# Substitutions in an antibody Fv against a bacterial transcriptional regulator

The target, a bacterial transcriptional regulator: MLHPLSETLFSEYRRRALGLLLLRPENAYHVREIARLTGTPPGTLHKELSKLANVGILTRARNGNQVIYQADRTCPIFEELASIMRKTSGLADVLAQAL

The starting Fv, with heavy (H:) and light (L:) chains each numbered sequentially; unprefixed residues are the target's: VH: QVQLQQSGAELMNPGASVKISCKSTGYTLSRYAMEWVKQRPGHGLEWMGEISLGFGLTNHNEKFKGKAIFTADASSNTAYMELSSLTSEDSAVYYCARIPVTGYYVMDYWGQGTLVTVSA VL: DVLMTQTPLSLPVSLGDQASISCRSSQTVDPKLDFNQLEWYLQKPGQSPKLLIYKTDIRESGVPDRVSGSGSGTDFTLKISRVEAEDLGVYYCFQRTLSPSTFGGGTKLEIK

Every structure and binding outcome here is computed, not measured.

## Mutant 1

Changing H:Leu57 to Ser, L:Ser99 to Glu and L:Ser101 to Asp weakens predicted binding. Both new CDR-L3 acids form salt bridges with Arg62, as does H:Glu35. However, H:Ser57 gives up leucine's packing on Ile68 while gaining a hydrogen bond to the Arg62 backbone, and H:Asn59 and L:Arg96 lose their bonds to Arg62. The added charge pairs apparently do not repay these losses.

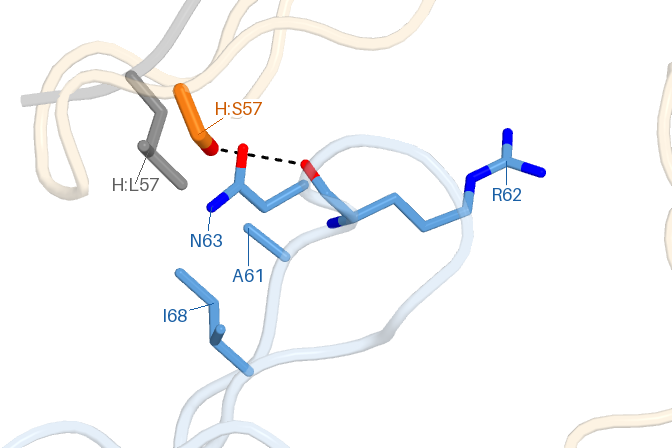
H:Leu57 to Ser near Arg62, Asn63 and Ile68, with the old side chain gray, the new one orange and target residues blue. The close-ups each come from a single predicted structure, whose polar contacts are dashed; some don't hold up in repeat predictions, and the text doesn't count them.

## Mutant 2

With H:Gly103 to Asn and L:Asp34 to Asn, predicted binding is far weaker, and no reliable pose emerges. In the baseline, the CDR-H3 glycine hydrogen-bonds through its backbone to Ala53 and Arg60, while the CDR-L1 aspartate packs on Val67 and bonds to Tyr69. Either substitution could be responsible.

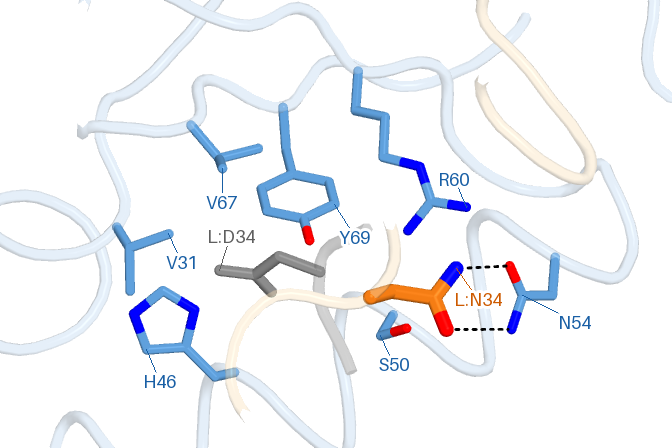
L:Asp34 to Asn, with His46, Ser50, Val67 and Tyr69.

## Mutant 3

L:Phe35 to Asp leaves predicted binding essentially unchanged. This CDR-L1 position trades aromatic packing on Arg62 and Val67 for hydrogen bonds to the helix residues Ser50 and Asn54, which may roughly compensate. The baseline keeps phenylalanine.

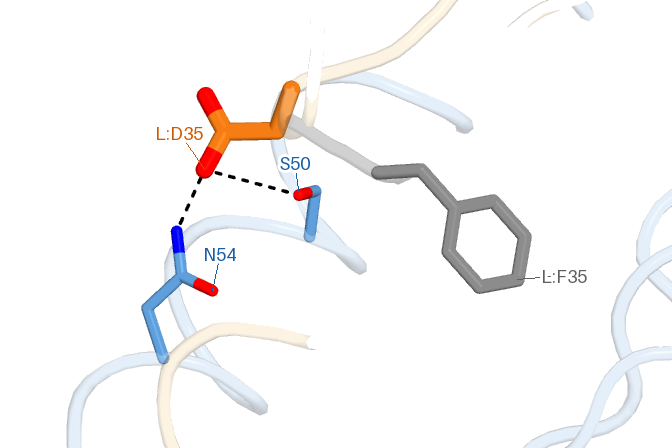
L:Phe35 to Asp beside Ser50 and Asn54, with the old binder overlaid on the new pose.

## Mutant 4

The H:Gly103 to Leu mutant is predicted to bind worse. The backbone bonds to Ala53 and Arg60 survive, so the contacts offer no clear explanation. Glycine may allow a loop shape or close approach that a larger residue strains.

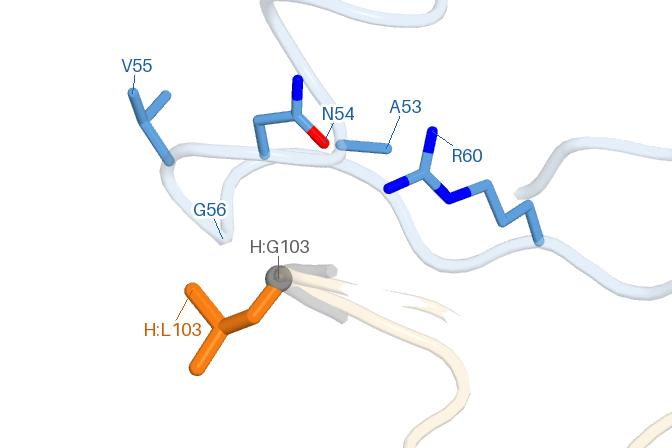
H:Gly103 to Leu near Ala53, Asn54 and Arg60.

## Mutant 5

Combining H:Thr28 to Ser with L:Ser99 to Met strengthens the modelled interaction, and this mutant becomes the baseline. Position H:28 has no persistent target contact in either form. Where L:Ser99 only grazed Arg62, methionine packs against it, and H:Glu35 and H:Glu50 gain salt bridges to the same arginine, although the positive L:Arg96 also lies close. Better enclosure of Arg62 is a plausible cause, but neither substitution is tested alone.

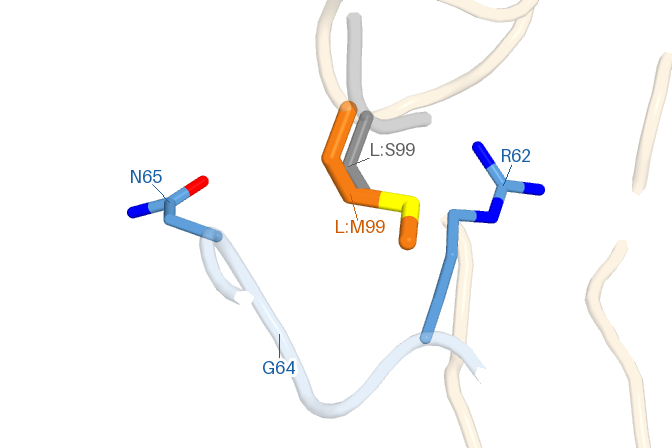
L:Ser99 to Met beside Arg62, Gly64 and Asn65.

## Mutant 6

H:Glu50 to Asp, H:Leu57 to Thr and L:Phe35 to Tyr together greatly reduce predicted binding, leaving the pose uncertain. Each looks modest, but a shorter acid may not reach Arg62, threonine offers Asn63 less nonpolar surface, and tyrosine adds a hydroxyl where the ring packed on Arg60, Arg62 and Val67.

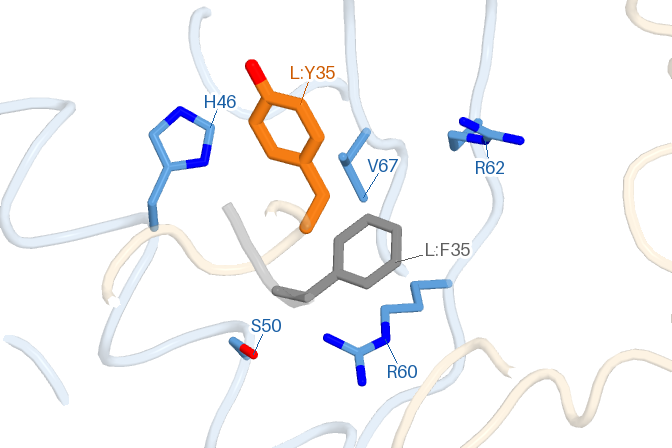
L:Phe35 to Tyr, overlaid on the baseline pose near Arg60, Arg62 and Val67.

## Mutant 7

The mutant carrying H:Leu57 to Ile, H:Val101 to Leu and L:Lys32 to Ser outperforms in silico and is carried forward. In CDR-H2, isoleucine packs on Asn63 and Ile68, whereas the baseline's leucine reached only Asn63. H:Leu101 keeps the backbone bond to Arg60, though not valine's packing on Thr59, and L:32 has no steady contact before or after. H:Tyr105 gains packing on Ala61, and L:Asp34 on His46 and Val67. A closer nonpolar fit along the target's strands may explain the gain, which belongs to the combination.

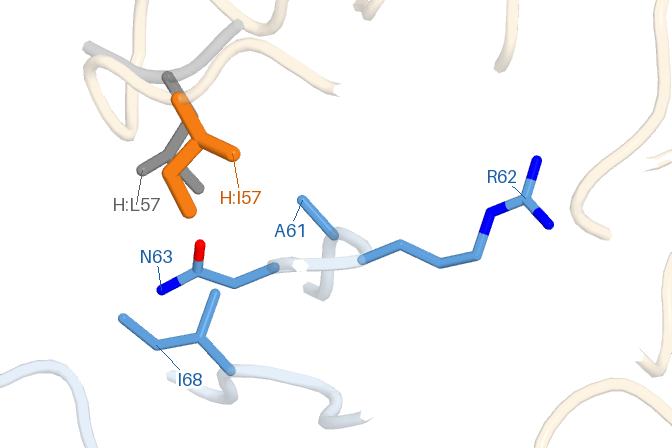
H:Leu57 to Ile beside Asn63 and Ile68.

## Mutant 8

Changing H:Ile57 to Ser, L:Met99 to Thr and L:Ser101 to Trp makes predicted binding much weaker, with no dependable pose. The smaller residues probably forfeit packing on Ile68 and Arg62, while tryptophan puts a bulky ring where serine hydrogen-bonded to Arg62.

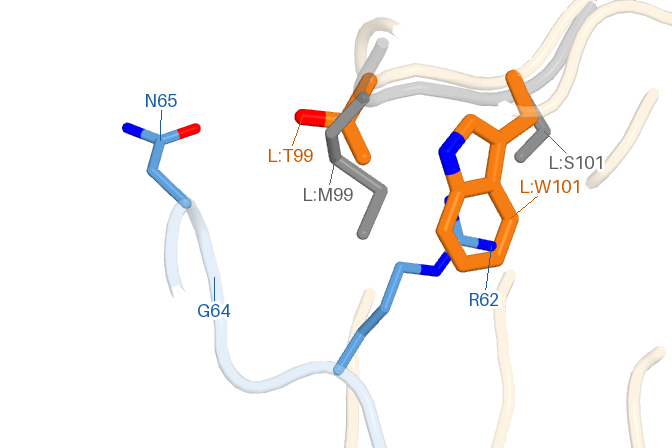
L:Met99 to Thr and L:Ser101 to Trp, overlaid on the baseline pose near Arg62, Gly64 and Asn65.

## Mutant 9

With H:Ala33 to Thr, predicted binding is improved, and the substitution joins the baseline. Alanine made no steady contact, and the CDR-H1 threonine only brushes Ala61. Meanwhile, H:Tyr105 gains packing on Arg62 and a hydrogen bond to its backbone, and L:Asp34 loses its packing on His46 and Val67. The benefit may be indirect, with threonine helping to position CDR-H3.

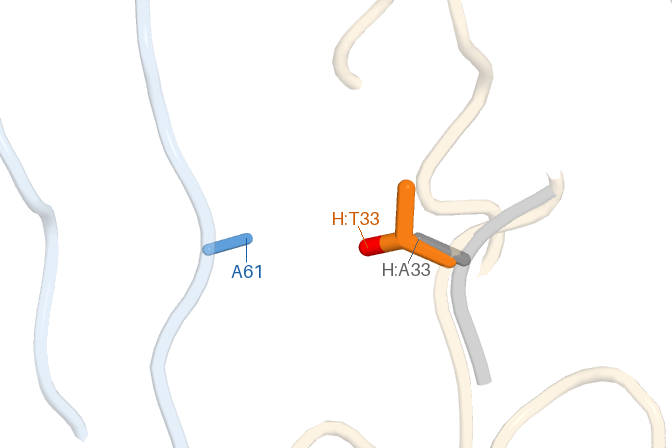
H:Ala33 to Thr beside Ala61.

## Mutant 10

H:Phe55 to Met underperforms in silico. The CDR-H2 ring covered Ala28, Thr59, Arg60, Ala61, Ile68 and Gln70; methionine retains only Arg60, Ala61 and Ile68. H:Thr102 also loses its bonds to the Ala53 and Leu58 backbones. A flat ring seems to cover this broad patch better than a narrow, flexible chain.

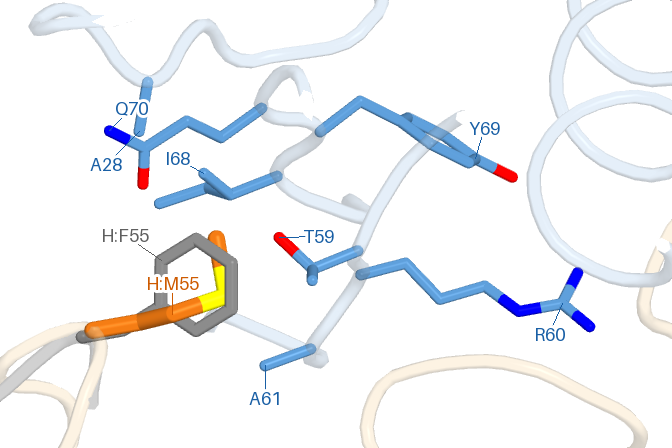
H:Phe55 to Met among Ala28, Thr59, Arg60, Ala61, Ile68 and Gln70.

## Mutant 11

After L:Leu33 to Ser, predicted binding is about the same. Leucine's packing on His46 disappears with nothing replacing it, suggesting that this contact contributes little. The baseline retains leucine.

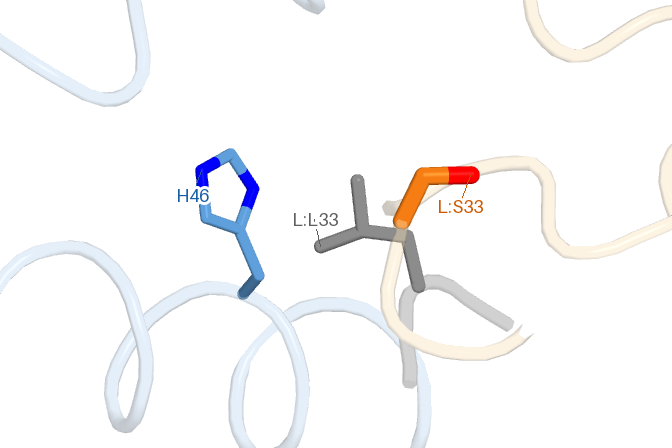
L:Leu33 to Ser near His46.

## Mutant 12

With H:Ile57 to Glu, H:Gly103 to Arg and L:Leu33 to Val, the modelled interaction gets far weaker and the complex cannot be placed with confidence. Glutamate brings charge to the nonpolar contact with Ile68, and arginine brings bulk and like charge near Arg60. Since L:33 tolerates serine, the heavy-chain substitutions are the likelier causes.

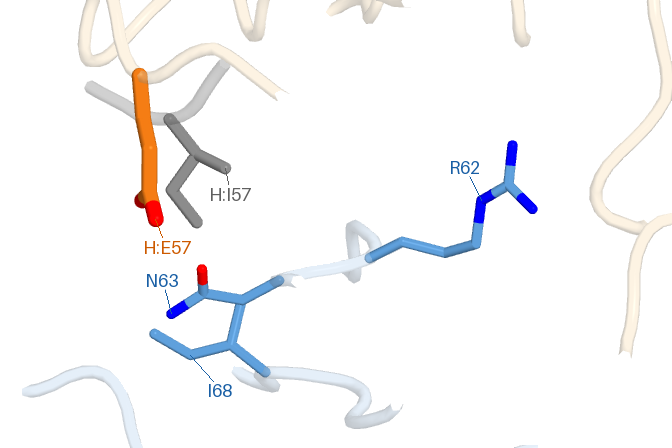
H:Ile57 to Glu, overlaid on the baseline pose near Arg62, Asn63 and Ile68.

## Mutant 13

L:Val29 to Leu makes no appreciable difference to predicted binding. Neither side chain steadily touches the target from this CDR-L1 position, and valine stays.

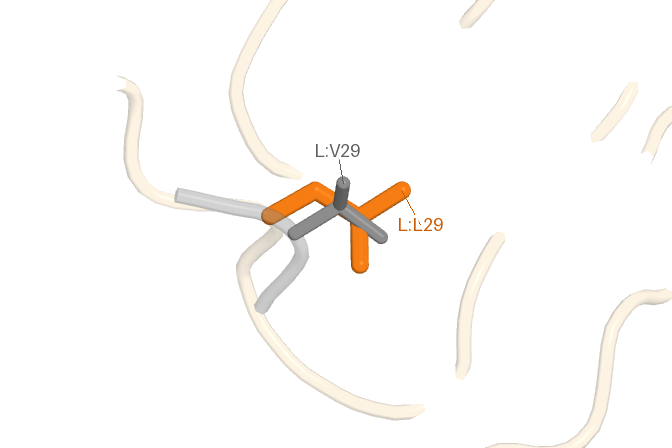
L:Val29 to Leu, with no target residue close enough to draw.

## Mutant 14

The combination of H:Ile57 to Ser, H:Thr102 to Asp and H:Gly103 to Ser is predicted to bind far worse and yields no trustworthy pose. H:Thr102 had hydrogen-bonded to the backbones of Ala53, Gly56 and Leu58. Unlike threonine, aspartate's side chain cannot normally donate such bonds, though losing the isoleucine or glycine could matter as much.

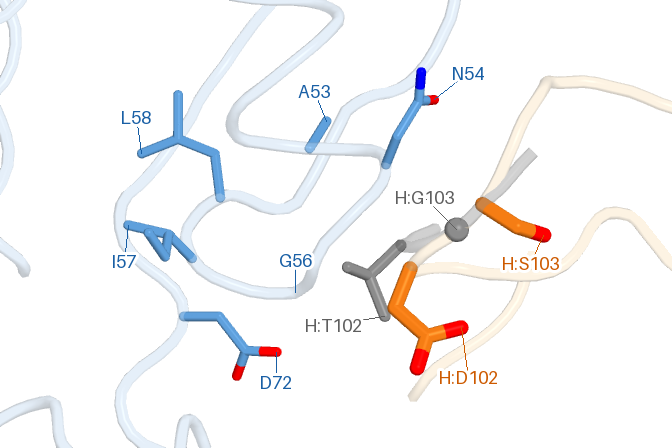
H:Thr102 to Asp and H:Gly103 to Ser, overlaid on the baseline pose near Ala53, Gly56 and Leu58.

## Mutant 15

H:Asn59 to Gly, L:Asp34 to Tyr and L:Leu98 to Asp leave predicted binding roughly level. Tyrosine packs on His46, Ser50 and Val67 and bonds through its backbone to Ser50, which aspartate only skimmed. However, glycine loses asparagine's bonds to the Arg62 and Gly64 backbones, H:Thr102 loses those to Ala53 and Leu58, and L:Asp98 scarcely reaches Arg62. Gains and losses may cancel, and the baseline stands.

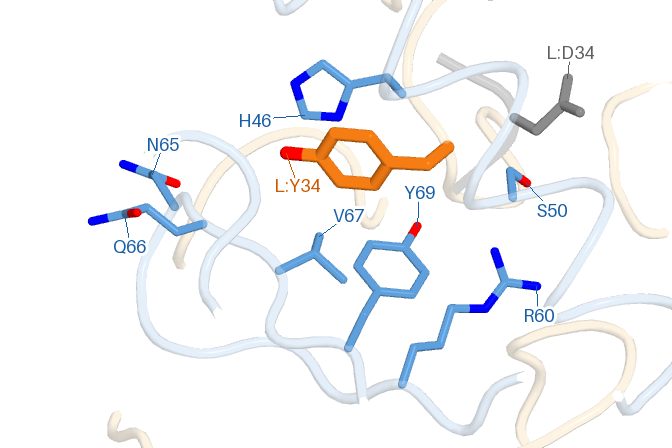
L:Asp34 to Tyr beside His46, Ser50 and Val67.

## Mutant 16

Changing H:Asn59 to Val, H:Thr102 to Leu and L:Met99 to Glu sharply reduces predicted binding, and the pose is unresolved. Valine and leucine lack the polar groups that bonded to the target's backbone, while glutamate replaces methionine's packing on Arg62 with a charge beside an arginine that already has acidic partners. Their separate effects are unknown.

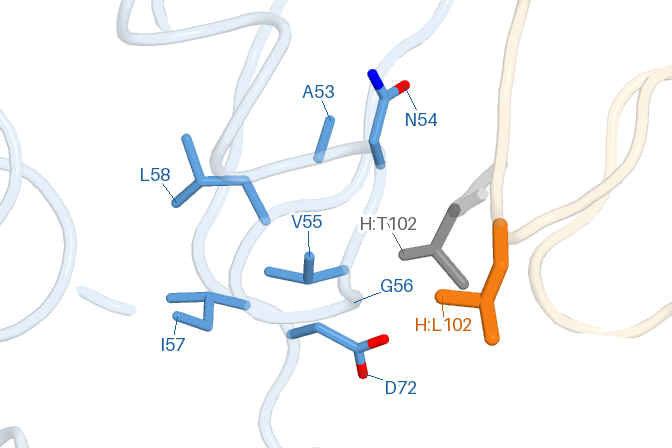
H:Thr102 to Leu near Ala53, Gly56 and Leu58.

## Mutant 17

With H:Arg31 to Lys, H:Ser52 to Asn and L:Phe35 to Asn, predicted binding is far weaker. Lysine keeps the charge but loses arginine's salt bridge with Asp72 and hydrogen bond to Thr74. L:Asn35 loses the ring's packing on Arg60, Arg62 and Val67 without making the helix bonds that aspartate made in mutant 3. Position H:52 only grazes Ala61 either way, so the other substitutions look more important.

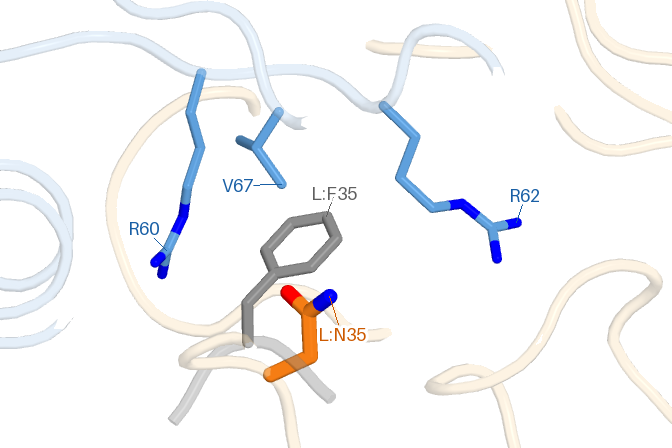
L:Phe35 to Asn near Arg60, Arg62 and Val67.

## Mutant 18

The H:Arg31 to Ile mutant is predicted to bind worse. Isoleucine can pair with neither Asp72 nor Thr74, and H:Tyr105 also loses its packing on Arg60. Together with the lysine mutant, this suggests that arginine's reach and hydrogen-bonding guanidinium group suit this CDR-H1 site.

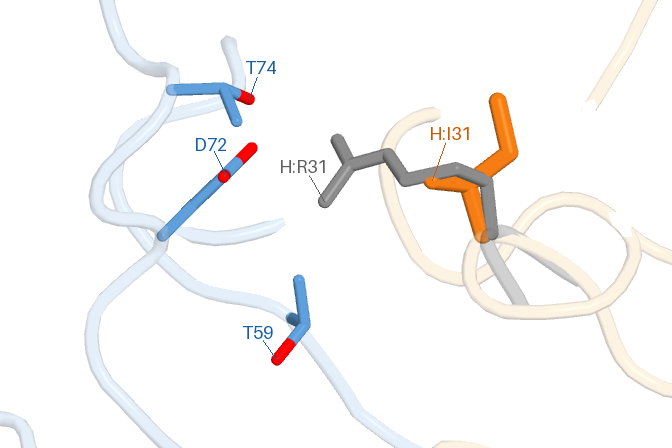
H:Arg31 to Ile near Thr59, Asp72 and Thr74.

## What the predictions favor

The best design is mutant 9, which carries H:Thr28 to Ser, H:Ala33 to Thr, H:Leu57 to Ile, H:Val101 to Leu, L:Lys32 to Ser and L:Ser99 to Met. It is predicted to bind far better than the starting Fv, with moderate confidence in the modelled interface.

Its sequence: VH: QVQLQQSGAELMNPGASVKISCKSTGYSLSRYTMEWVKQRPGHGLEWMGEISLGFGITNHNEKFKGKAIFTADASSNTAYMELSSLTSEDSAVYYCARIPLTGYYVMDYWGQGTLVTVSA VL: DVLMTQTPLSLPVSLGDQASISCRSSQTVDPSLDFNQLEWYLQKPGQSPKLLIYKTDIRESGVPDRVSGSGSGTDFTLKISRVEAEDLGVYYCFQRTLMPSTFGGGTKLEIK

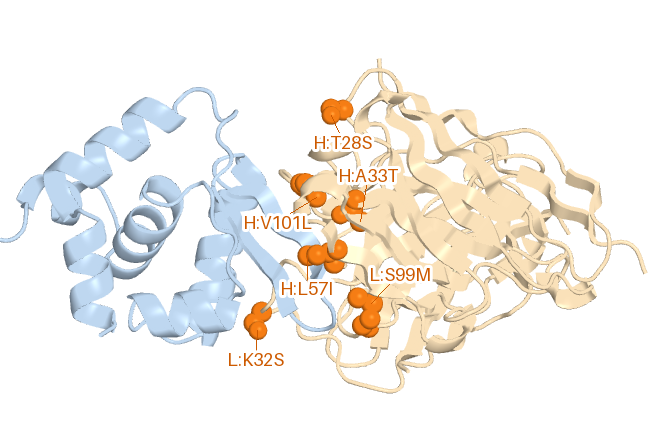
The final complex, with the target pale blue, the binder pale orange and side chains that differ from the start as orange spheres.

The predictions favor surrounding Arg62 with both charge and packing: acids at H:35 and H:50, tyrosine at H:105, methionine at L:99 and a small hydrogen-bonding serine at L:101. Along the neighboring strands they favor an aromatic ring at H:55, a branched nonpolar residue at H:57 and threonine at H:33. Arginine at H:31 suits Asp72 and Thr74. CDR-H3 holds the target's backbone through H:Leu101, H:Thr102 and H:Gly103, with glycine preferred in every comparison. L:29 and L:33 are more forgiving, and L:35 accepts either phenylalanine or aspartate.

The models argue against enlarging H:Gly103 or replacing H:Arg31 or H:Phe55. Polar residues at H:57, substitutes for H:Thr102 and extra acids at L:99 or L:101 also look best avoided, although these appear only in combined mutants.